The target is an ester cyclase from Halomarina.

Target sequence: MAVTTRTNKEHIERFNREVFNGRNYDRIDELVTEDFVQHGAPGAGDIHGREAMKEYMMMLHSGFSDLESTVEAMVAEGDYVATRYTYRGTHDGEYMGIPPTDRPAEISGMVLSRVEDGKTAETWVEADMLGLLQQVGVVQMGERSPEPNH

Starting minibinder: GDESDTKPIRIPLSFLNFKPSARALSDEDLKNFNPDYREQLRMKIYIQQRLAEKFKERKGLAPDDDGEVEISRKEFKEVMDELKKEYEEEKQ

Here is the predicted structure of the unmutated complex.
């Protein structure tokens, strides 16, 4: 396929490494378009613009100070990249109004990203929220499962 | 925003699968969760659990298909809107 699709994958990996894992929030000015929109962020409606994206990332990291994401698989065609992630962290701060539980969580997610001239312009985010809530002990779903130790 | 609405990307169906719940979440299931977010969360989980199936239906794929699906930005929005509507009809 075209060189653009390989470059778009590398762009998404750079965002993951430098912003999500690296906490370099000012890098968003380089990696995200001015009119950026994120759809589907848990606990928020659509997020518009670079500053709102920085605030969202900071809120995530305040709830899970050791949060890390691993790219498990990526596909890219044209301007789009679909990425499957594993997110890992400890719920050590307030998140979505839930006081810290100090429990670990590991969940999967998927992000569809539209890349425009080397910058992320639009994303659709899906993360396993049920799994998160079960692992931190806020939700009990039916069948007998041992609670996470810690 | 215009022509990119209909350009597809082929995505593995496994990317769209989230662990299904045996039943819809009730108020009791979420009793310890912050009430300000309960409705948003319930809808999000409903959609996530049905996302892969809805795309299979639209594309005429078998329910146990584990291959790939072509989707566009427009189709993704249409599926999300359809699932939100279904959720609203079922939550009574």

All structures and mutational effects described here come from computation, not from experiment.

## Mutant 1: positions 73 and 76

What happens when the binder's third helix is changed from arginine 73 to lysine and from phenylalanine 76 to leucine?

The pair is predicted to stabilize the complex. Lys73 does what arginine did, forming a salt bridge with target Glu122 and resting on Trp124, still near the like charge of Arg114. Leu76 keeps the contact with target Trp124, and binder Leu51 newly meets target Glu126. Smaller side chains may let the binder settle more closely. This mutant becomes the current lead.

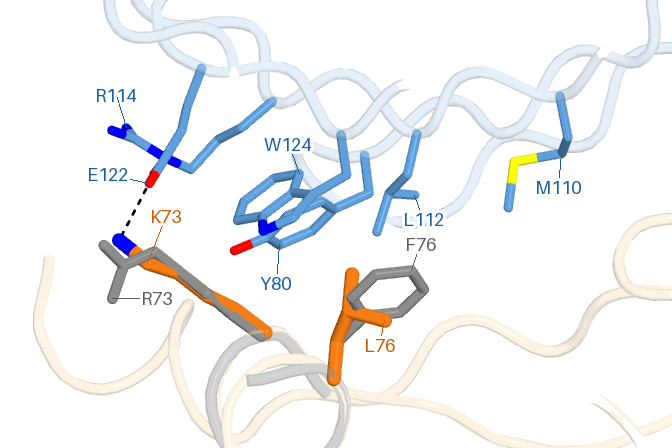
Arginine 73 to lysine and phenylalanine 76 to leucine near target Arg114, Glu122 and Trp124, with old side chains gray, new ones orange and target residues blue. Only one of the repeated predictions is pictured each time, with dashes for its possible hydrogen bonds; the discussion ignores those that don't recur across predictions.

## Mutant 2: positions 40 and 48

How does the lead respond to glutamine 40 to histidine and glutamine 48 to isoleucine, both in its second helix?

Affinity is expected to fall sharply, and the mutant cannot be placed reliably on the target. Gln40 hydrogen-bonded to the backbone of target Gly43, and Gln48 to target Glu126 and the backbone of Ala127. Isoleucine's side chain cannot make such bonds, though either mutation could be responsible. The lead is unchanged.

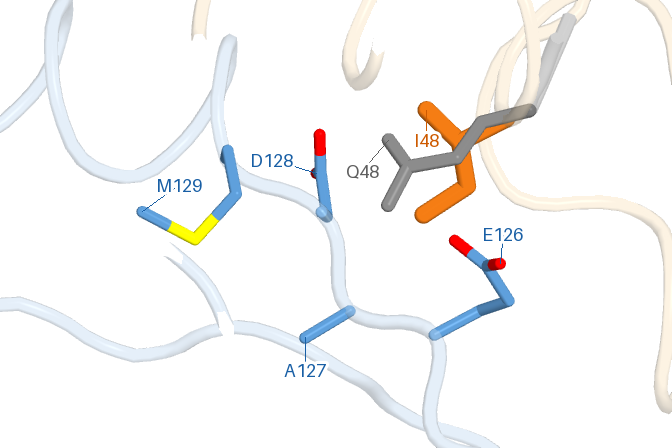
Glutamine 48 to isoleucine beside target Glu126, Ala127, Asp128 and Met129.

## Mutant 3: positions 34 and 76

What follows from asparagine 34 to alanine, in a binder loop, together with leucine 76 to alanine?

These mutations are predicted to destabilize the complex greatly. Asn34 loses its hydrogen bond to the backbone of target Met96, and Ala76 no longer reaches target Trp124. New contacts elsewhere, including a salt bridge from binder Arg10 to target Glu77, do not compensate. Neither alanine is kept.

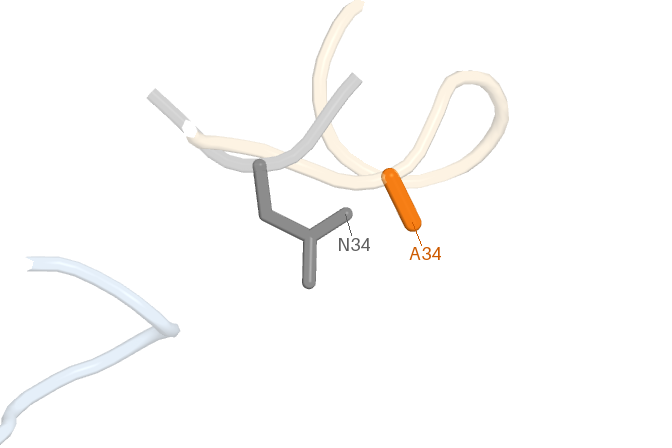
Asparagine 34 to alanine, with the old binder laid onto the new pose and no target residue near enough to draw.

## Mutant 4: positions 34 and 73

And if asparagine 34 to alanine is paired with lysine 73 to arginine?

Predicted affinity hardly moves, so the lead stays. The bond to target Met96 disappears again, while Arg73 reproduces lysine's contacts. Unless the two effects cancel, Asn34 is dispensable and either positive residue serves at 73. That points to position 76 as the likelier source of both the gain in mutant 1 and the loss in mutant 3.

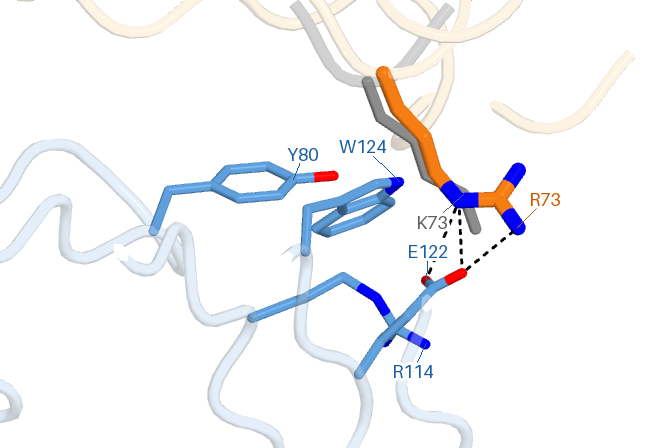
Lysine 73 to arginine among target Tyr80, Arg114, Glu122 and Trp124.

## Mutant 5: positions 18 and 41

What is the effect of phenylalanine 18 to tyrosine, in a loop, with leucine 41 to valine, in the second helix?

A large loss of affinity is expected, and no dependable binding pose emerges. Phe18 lay against target Glu126, Ala127 and Asp128, and Leu41 against target Met129 and Leu133. The added hydroxyl may fit poorly, or the shorter valine may fall short of its hydrophobic partners. Both are discarded.

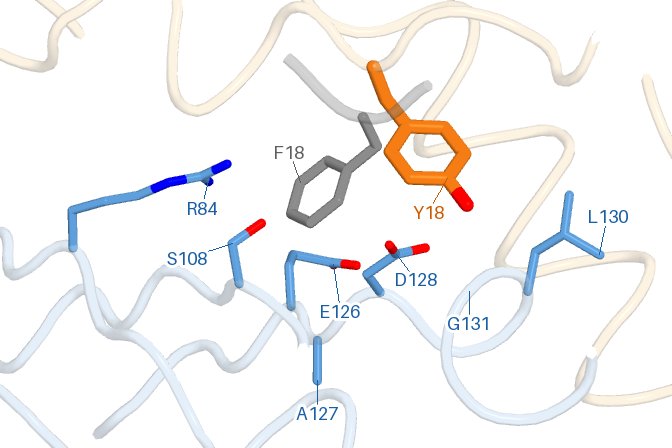
Phenylalanine 18 to tyrosine, laid onto the earlier pose, near target Arg84, Glu126, Ala127 and Asp128.

## Mutant 6: positions 7 and 48

How does the binder fare with lysine 7 to threonine, in a loop, and glutamine 48 to tyrosine?

The complex is predicted to be far less stable, with an uncertain pose, and the lead stands. Lys7 only grazed target Gly78, so the loss of Gln48 is the stronger suspect. Tyrosine can hydrogen-bond, but its rigid ring probably cannot reproduce glutamine's reach to target Glu126 and the Ala127 backbone.

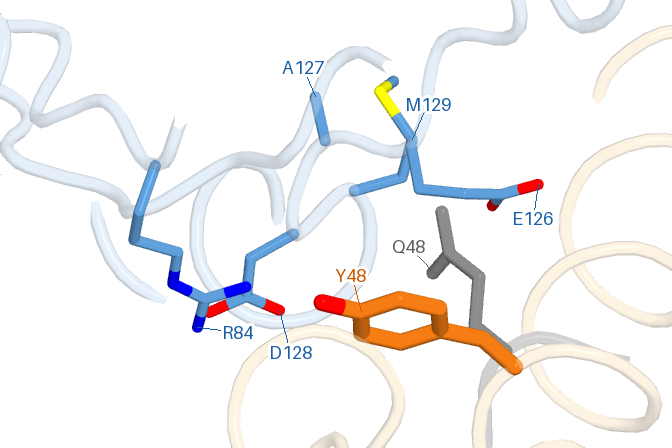
Glutamine 48 to tyrosine, laid onto the earlier pose, near target Glu126, Ala127 and Met129.

## Mutant 7: positions 24 and 47

What comes of alanine 24 to glutamate, in a loop, and isoleucine 47 to arginine, in the second helix?

Together they are expected to enhance affinity. Neither original residue had a lasting contact with the target. Glu24 now brushes target Met141, and Arg47 forms a salt bridge with target Glu126. Binder Lys44 gives up its own bridge to Glu126 and its bond to the target Val125 backbone. Arg47 may be the better placed partner for that negative charge, though it is not tested alone. Both mutations join the current lead.

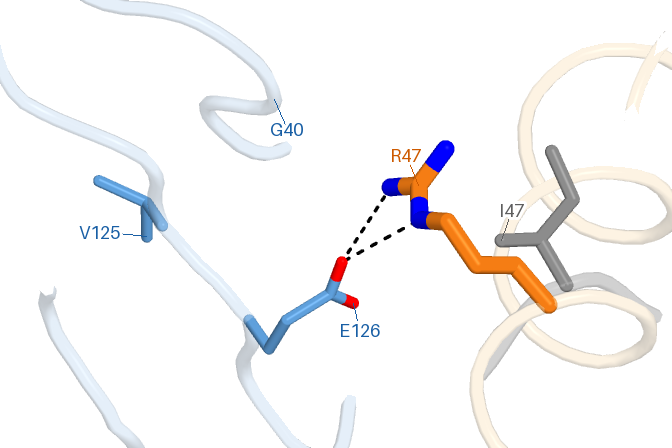
Isoleucine 47 to arginine near target Gly40, Val125 and Glu126.

## Mutant 8: positions 29 and 48

What does the new lead make of aspartate 29 to glycine, in a loop, with glutamine 48 to phenylalanine?

The combination is predicted to destabilize the complex severely, leaving no trustworthy pose, and is dropped. Glycine removes the side chain that rested on target Met141 and may loosen the loop. Phenylalanine cannot hydrogen-bond to target Glu126 or Ala127. Isoleucine, tyrosine and phenylalanine at 48 have all accompanied large losses, which suggests that glutamine's amide matters.

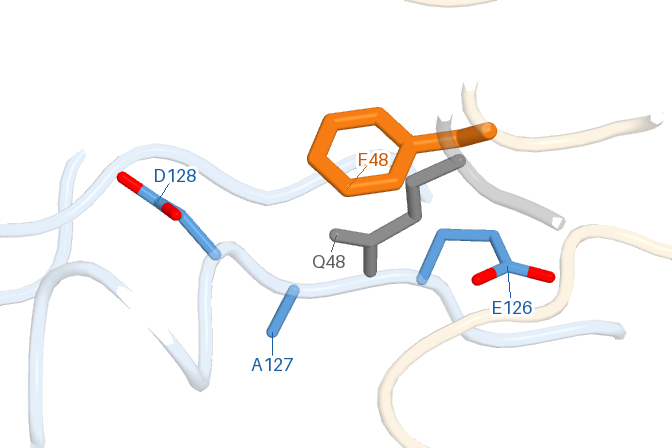
Glutamine 48 to phenylalanine beside target Glu126, Ala127 and Asp128.

## Mutant 9: positions 14 and 23

How do the loop mutations serine 14 to aspartate and arginine 23 to lysine affect the complex?

Its predicted stability is essentially unchanged, and the lead is retained. Ser14 made only slight contact with target Arg84. Asp14 gains a backbone hydrogen bond there, but no salt bridge despite the opposite charges. Lys23 lies against target Met141 as arginine did, so these positions appear to have some latitude.

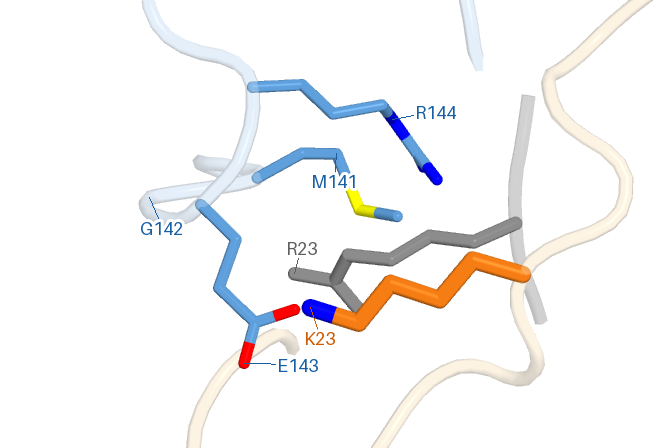
Arginine 23 to lysine near target Met141, Gly142, Glu143 and Arg144.

## Mutant 10: positions 11 and 25

What results from isoleucine 11 to threonine, in the binder's first strand, and leucine 25 to isoleucine, in a loop?

They are expected to reduce affinity substantially and are not adopted. Ile11 packed against target Val75, whereas the smaller, more polar threonine only skims Val75 and Ala82. Leu25 packed against target Met141, whereas isoleucine, which branches nearer the backbone, just brushes Leu130 and Val139. Weaker hydrophobic packing at either site could explain the loss.

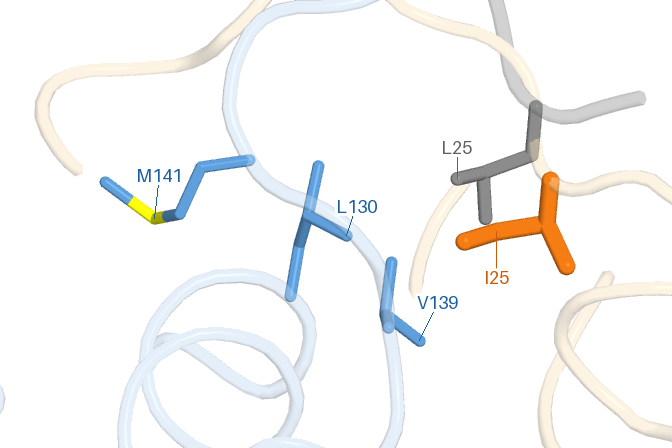
Leucine 25 to isoleucine near target Leu130, Val139 and Met141.

## Mutant 11: positions 17 and 44

What changes with asparagine 17 to serine, in a loop, and lysine 44 to valine, in the second helix?

Predicted affinity stays about level, so the lead remains. Ser17 keeps the backbone hydrogen bond to target Arg84. Val44 loses lysine's bond to the target Gly40 backbone and lightly touches Met129, while binder Gln48 gains a bond to the Met129 backbone. With Arg47 already paired to target Glu126, Lys44 seems to contribute little.

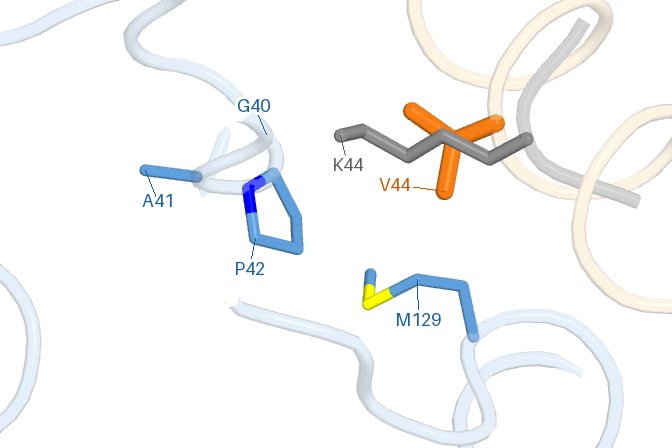
Lysine 44 to valine near target Gly40, Ala41, Pro42 and Met129.

## Mutant 12: positions 18 and 29

What is the outcome of phenylalanine 18 to asparagine with aspartate 29 to leucine?

A steep drop in stability is predicted, and the binder's placement becomes unreliable. In the lead, Phe18 covers target Gly109 and Glu126, a surface that a small polar amide would probably fill poorly. Asp29, which touched target Met141, is also replaced, so the cause is ambiguous. The mutant is set aside.

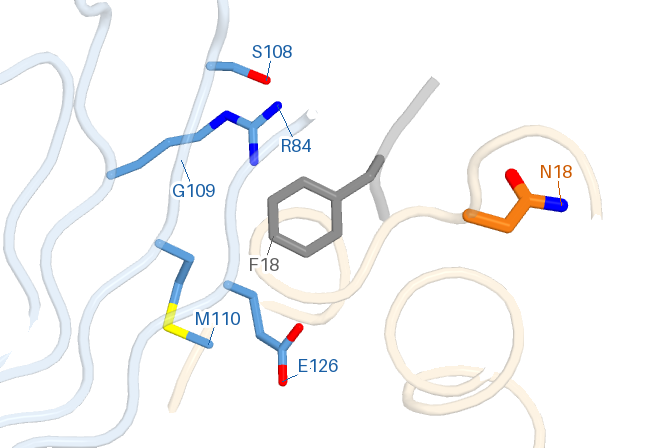
Phenylalanine 18 to asparagine near target Arg84, Gly109, Met110 and Glu126.

## Mutant 13: positions 4 and 9

How does the lead take serine 4 to aspartate, in its first helix, and isoleucine 9 to leucine, in its first strand?

Affinity is expected to be much reduced, and neither is carried forward. Asp4 loses serine's backbone hydrogen bond to target Tyr80. Leu9 retains target Val75, Ala76 and Glu77 but loses Tyr80, Val81 and Leu112, and binder Arg10 loses its backbone bond to Glu77. Isoleucine's branching favors strands and may hold this segment against the target, although Asp4 could share the blame.

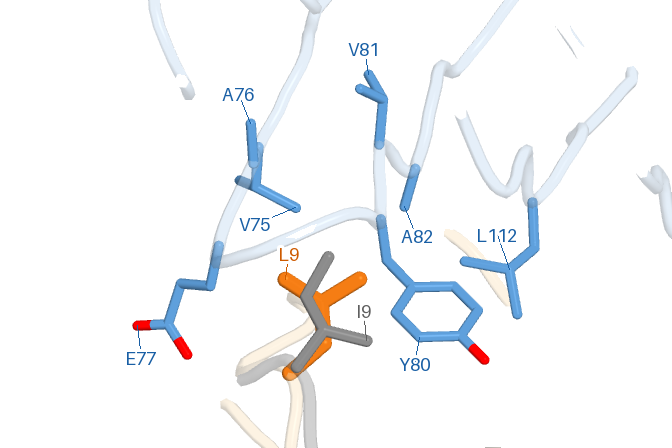
Isoleucine 9 to leucine among target Val75, Glu77, Tyr80, Val81 and Leu112.

## Mutant 14: positions 18 and 29

What about phenylalanine 18 to aspartate with aspartate 29 to methionine?

This pair is predicted to destabilize the complex strongly, with no credible pose, so the lead holds. Aspartate would put a negative charge where Phe18 met target Glu126, inviting repulsion. Yet every mutant that replaces binder Asp29 has also fared badly, so losing that residue beside target Met141 may matter too.

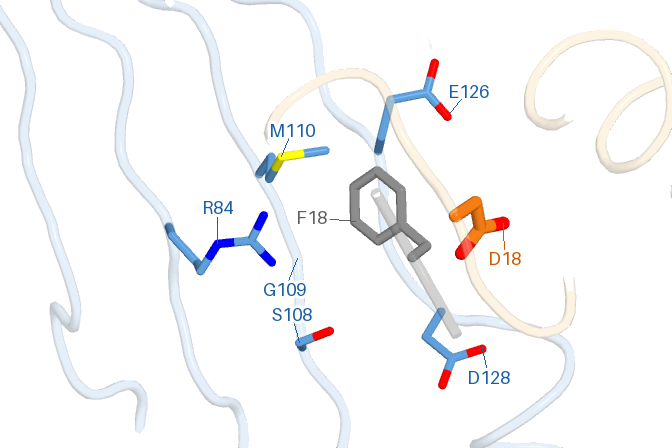
Phenylalanine 18 to aspartate near target Arg84, Gly109, Glu126 and Asp128.

## Mutant 15: positions 18 and 23

What do phenylalanine 18 to isoleucine and arginine 23 to glutamine do together?

They leave predicted affinity much as it was, and the lead is kept. Ile18 holds on to target Gly109 and trades Glu126 for Arg84, Met110, Ala127 and Asp128. Gln23 leaves target Met141 for Leu130 and hydrogen-bonds to Gln134 and the backbones of Gln140 and Gly142. Position 18 may need a nonpolar side chain more than a ring, though Gln23 could be masking a cost.

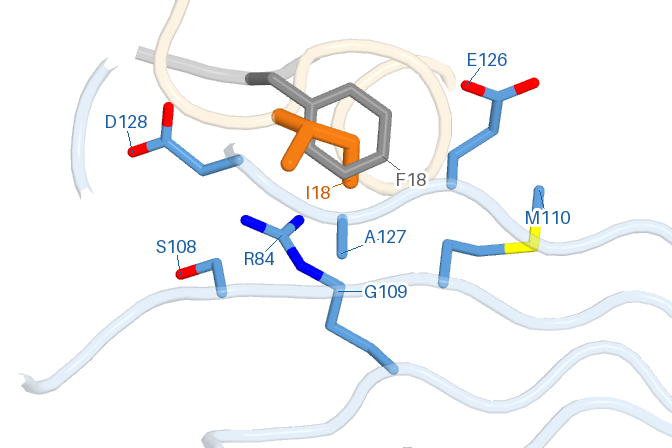
Phenylalanine 18 to isoleucine among target Arg84, Gly109, Met110, Ala127 and Asp128.

## Mutant 16: positions 9 and 10

How does the binder's first strand respond to isoleucine 9 to glycine and arginine 10 to glycine?

The predicted complex is heavily destabilized and its geometry is in doubt. Gly9 has no side chain to fill isoleucine's place among target Val75, Tyr80, Val81 and Leu112. Adjacent glycines also make a strand flexible, which probably undermines the backbone bond from position 10 to target Glu77. Neither enters the lead.

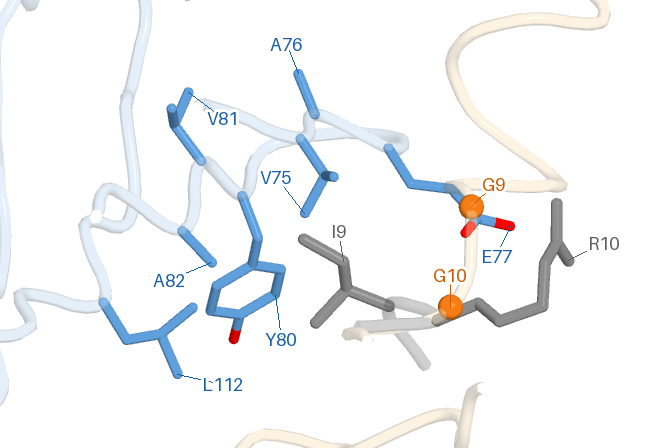
Isoleucine 9 and arginine 10 to glycine, laid onto the earlier pose, near target Val75, Glu77, Tyr80 and Val81.

## Mutant 17: positions 7 and 17

What is the effect of the loop mutations lysine 7 to glutamine and asparagine 17 to glutamate?

They are expected to enhance affinity. Lys7 made only glancing contact with target Tyr80. Gln7 packs against target Asp79 and Tyr80 and hydrogen-bonds to both the side chain and backbone of Asp79. Glu17 simply preserves the backbone bond to target Arg84, so the glutamine amide is the likelier contributor. Both are carried forward.

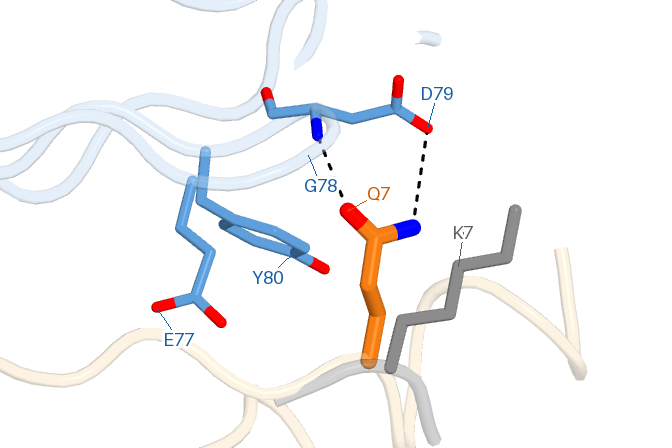
Lysine 7 to glutamine beside target Glu77, Gly78, Asp79 and Tyr80.

## What the target wants

Mutant 17 is the best design overall, carrying Gln7, Glu17, Glu24, Arg47, Lys73 and Leu76. It is predicted to form a much more stable complex than the starting binder, with a confidently modelled interface.

Final sequence: GDESDTQPIRIPLSFLEFKPSARELSDEDLKNFNPDYREQLRMKIYRQQRLAEKFKERKGLAPDDDGEVEISKKELKEVMDELKKEYEEEKQ

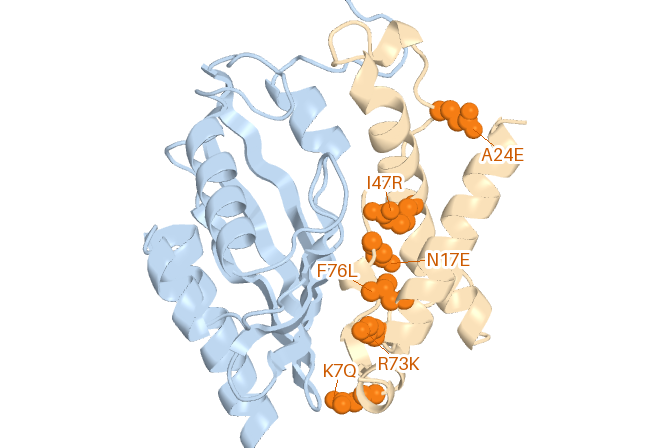
The final complex, with the target pale blue, the binder pale orange and side chains that differ from the start as orange spheres.

Although mutations were always tested in pairs, the predictions favor a consistent pattern. Along the target's strands, they favor binder Ile9 and Phe15 for packing, with backbone hydrogen bonds around them and Gln7 reaching target Asp79. Binder Leu25, Phe33, Leu41 and Ile45 supply nonpolar cover for the target's Met96, Met129, Leu130, Leu133 and Met141. Binder position 18 suits phenylalanine or isoleucine.

Target Glu126 is best served by binder Gln48 for hydrogen bonding and Arg47 for charge. Target Glu122 and Trp124 suit a positive residue at binder position 73 and leucine at 76. Binder positions 14, 17, 23, 34 and 44 appear tolerant.

The predictions argue against hydrophobic or aromatic replacements for Gln48, polar groups at 18, alanine at 76 and glycines in the first strand. They also counsel caution over replacing Asp29, and over seemingly conservative swaps at Ile9, Ile11, Leu25 and Leu41, where side-chain shape may matter as much as hydrophobicity.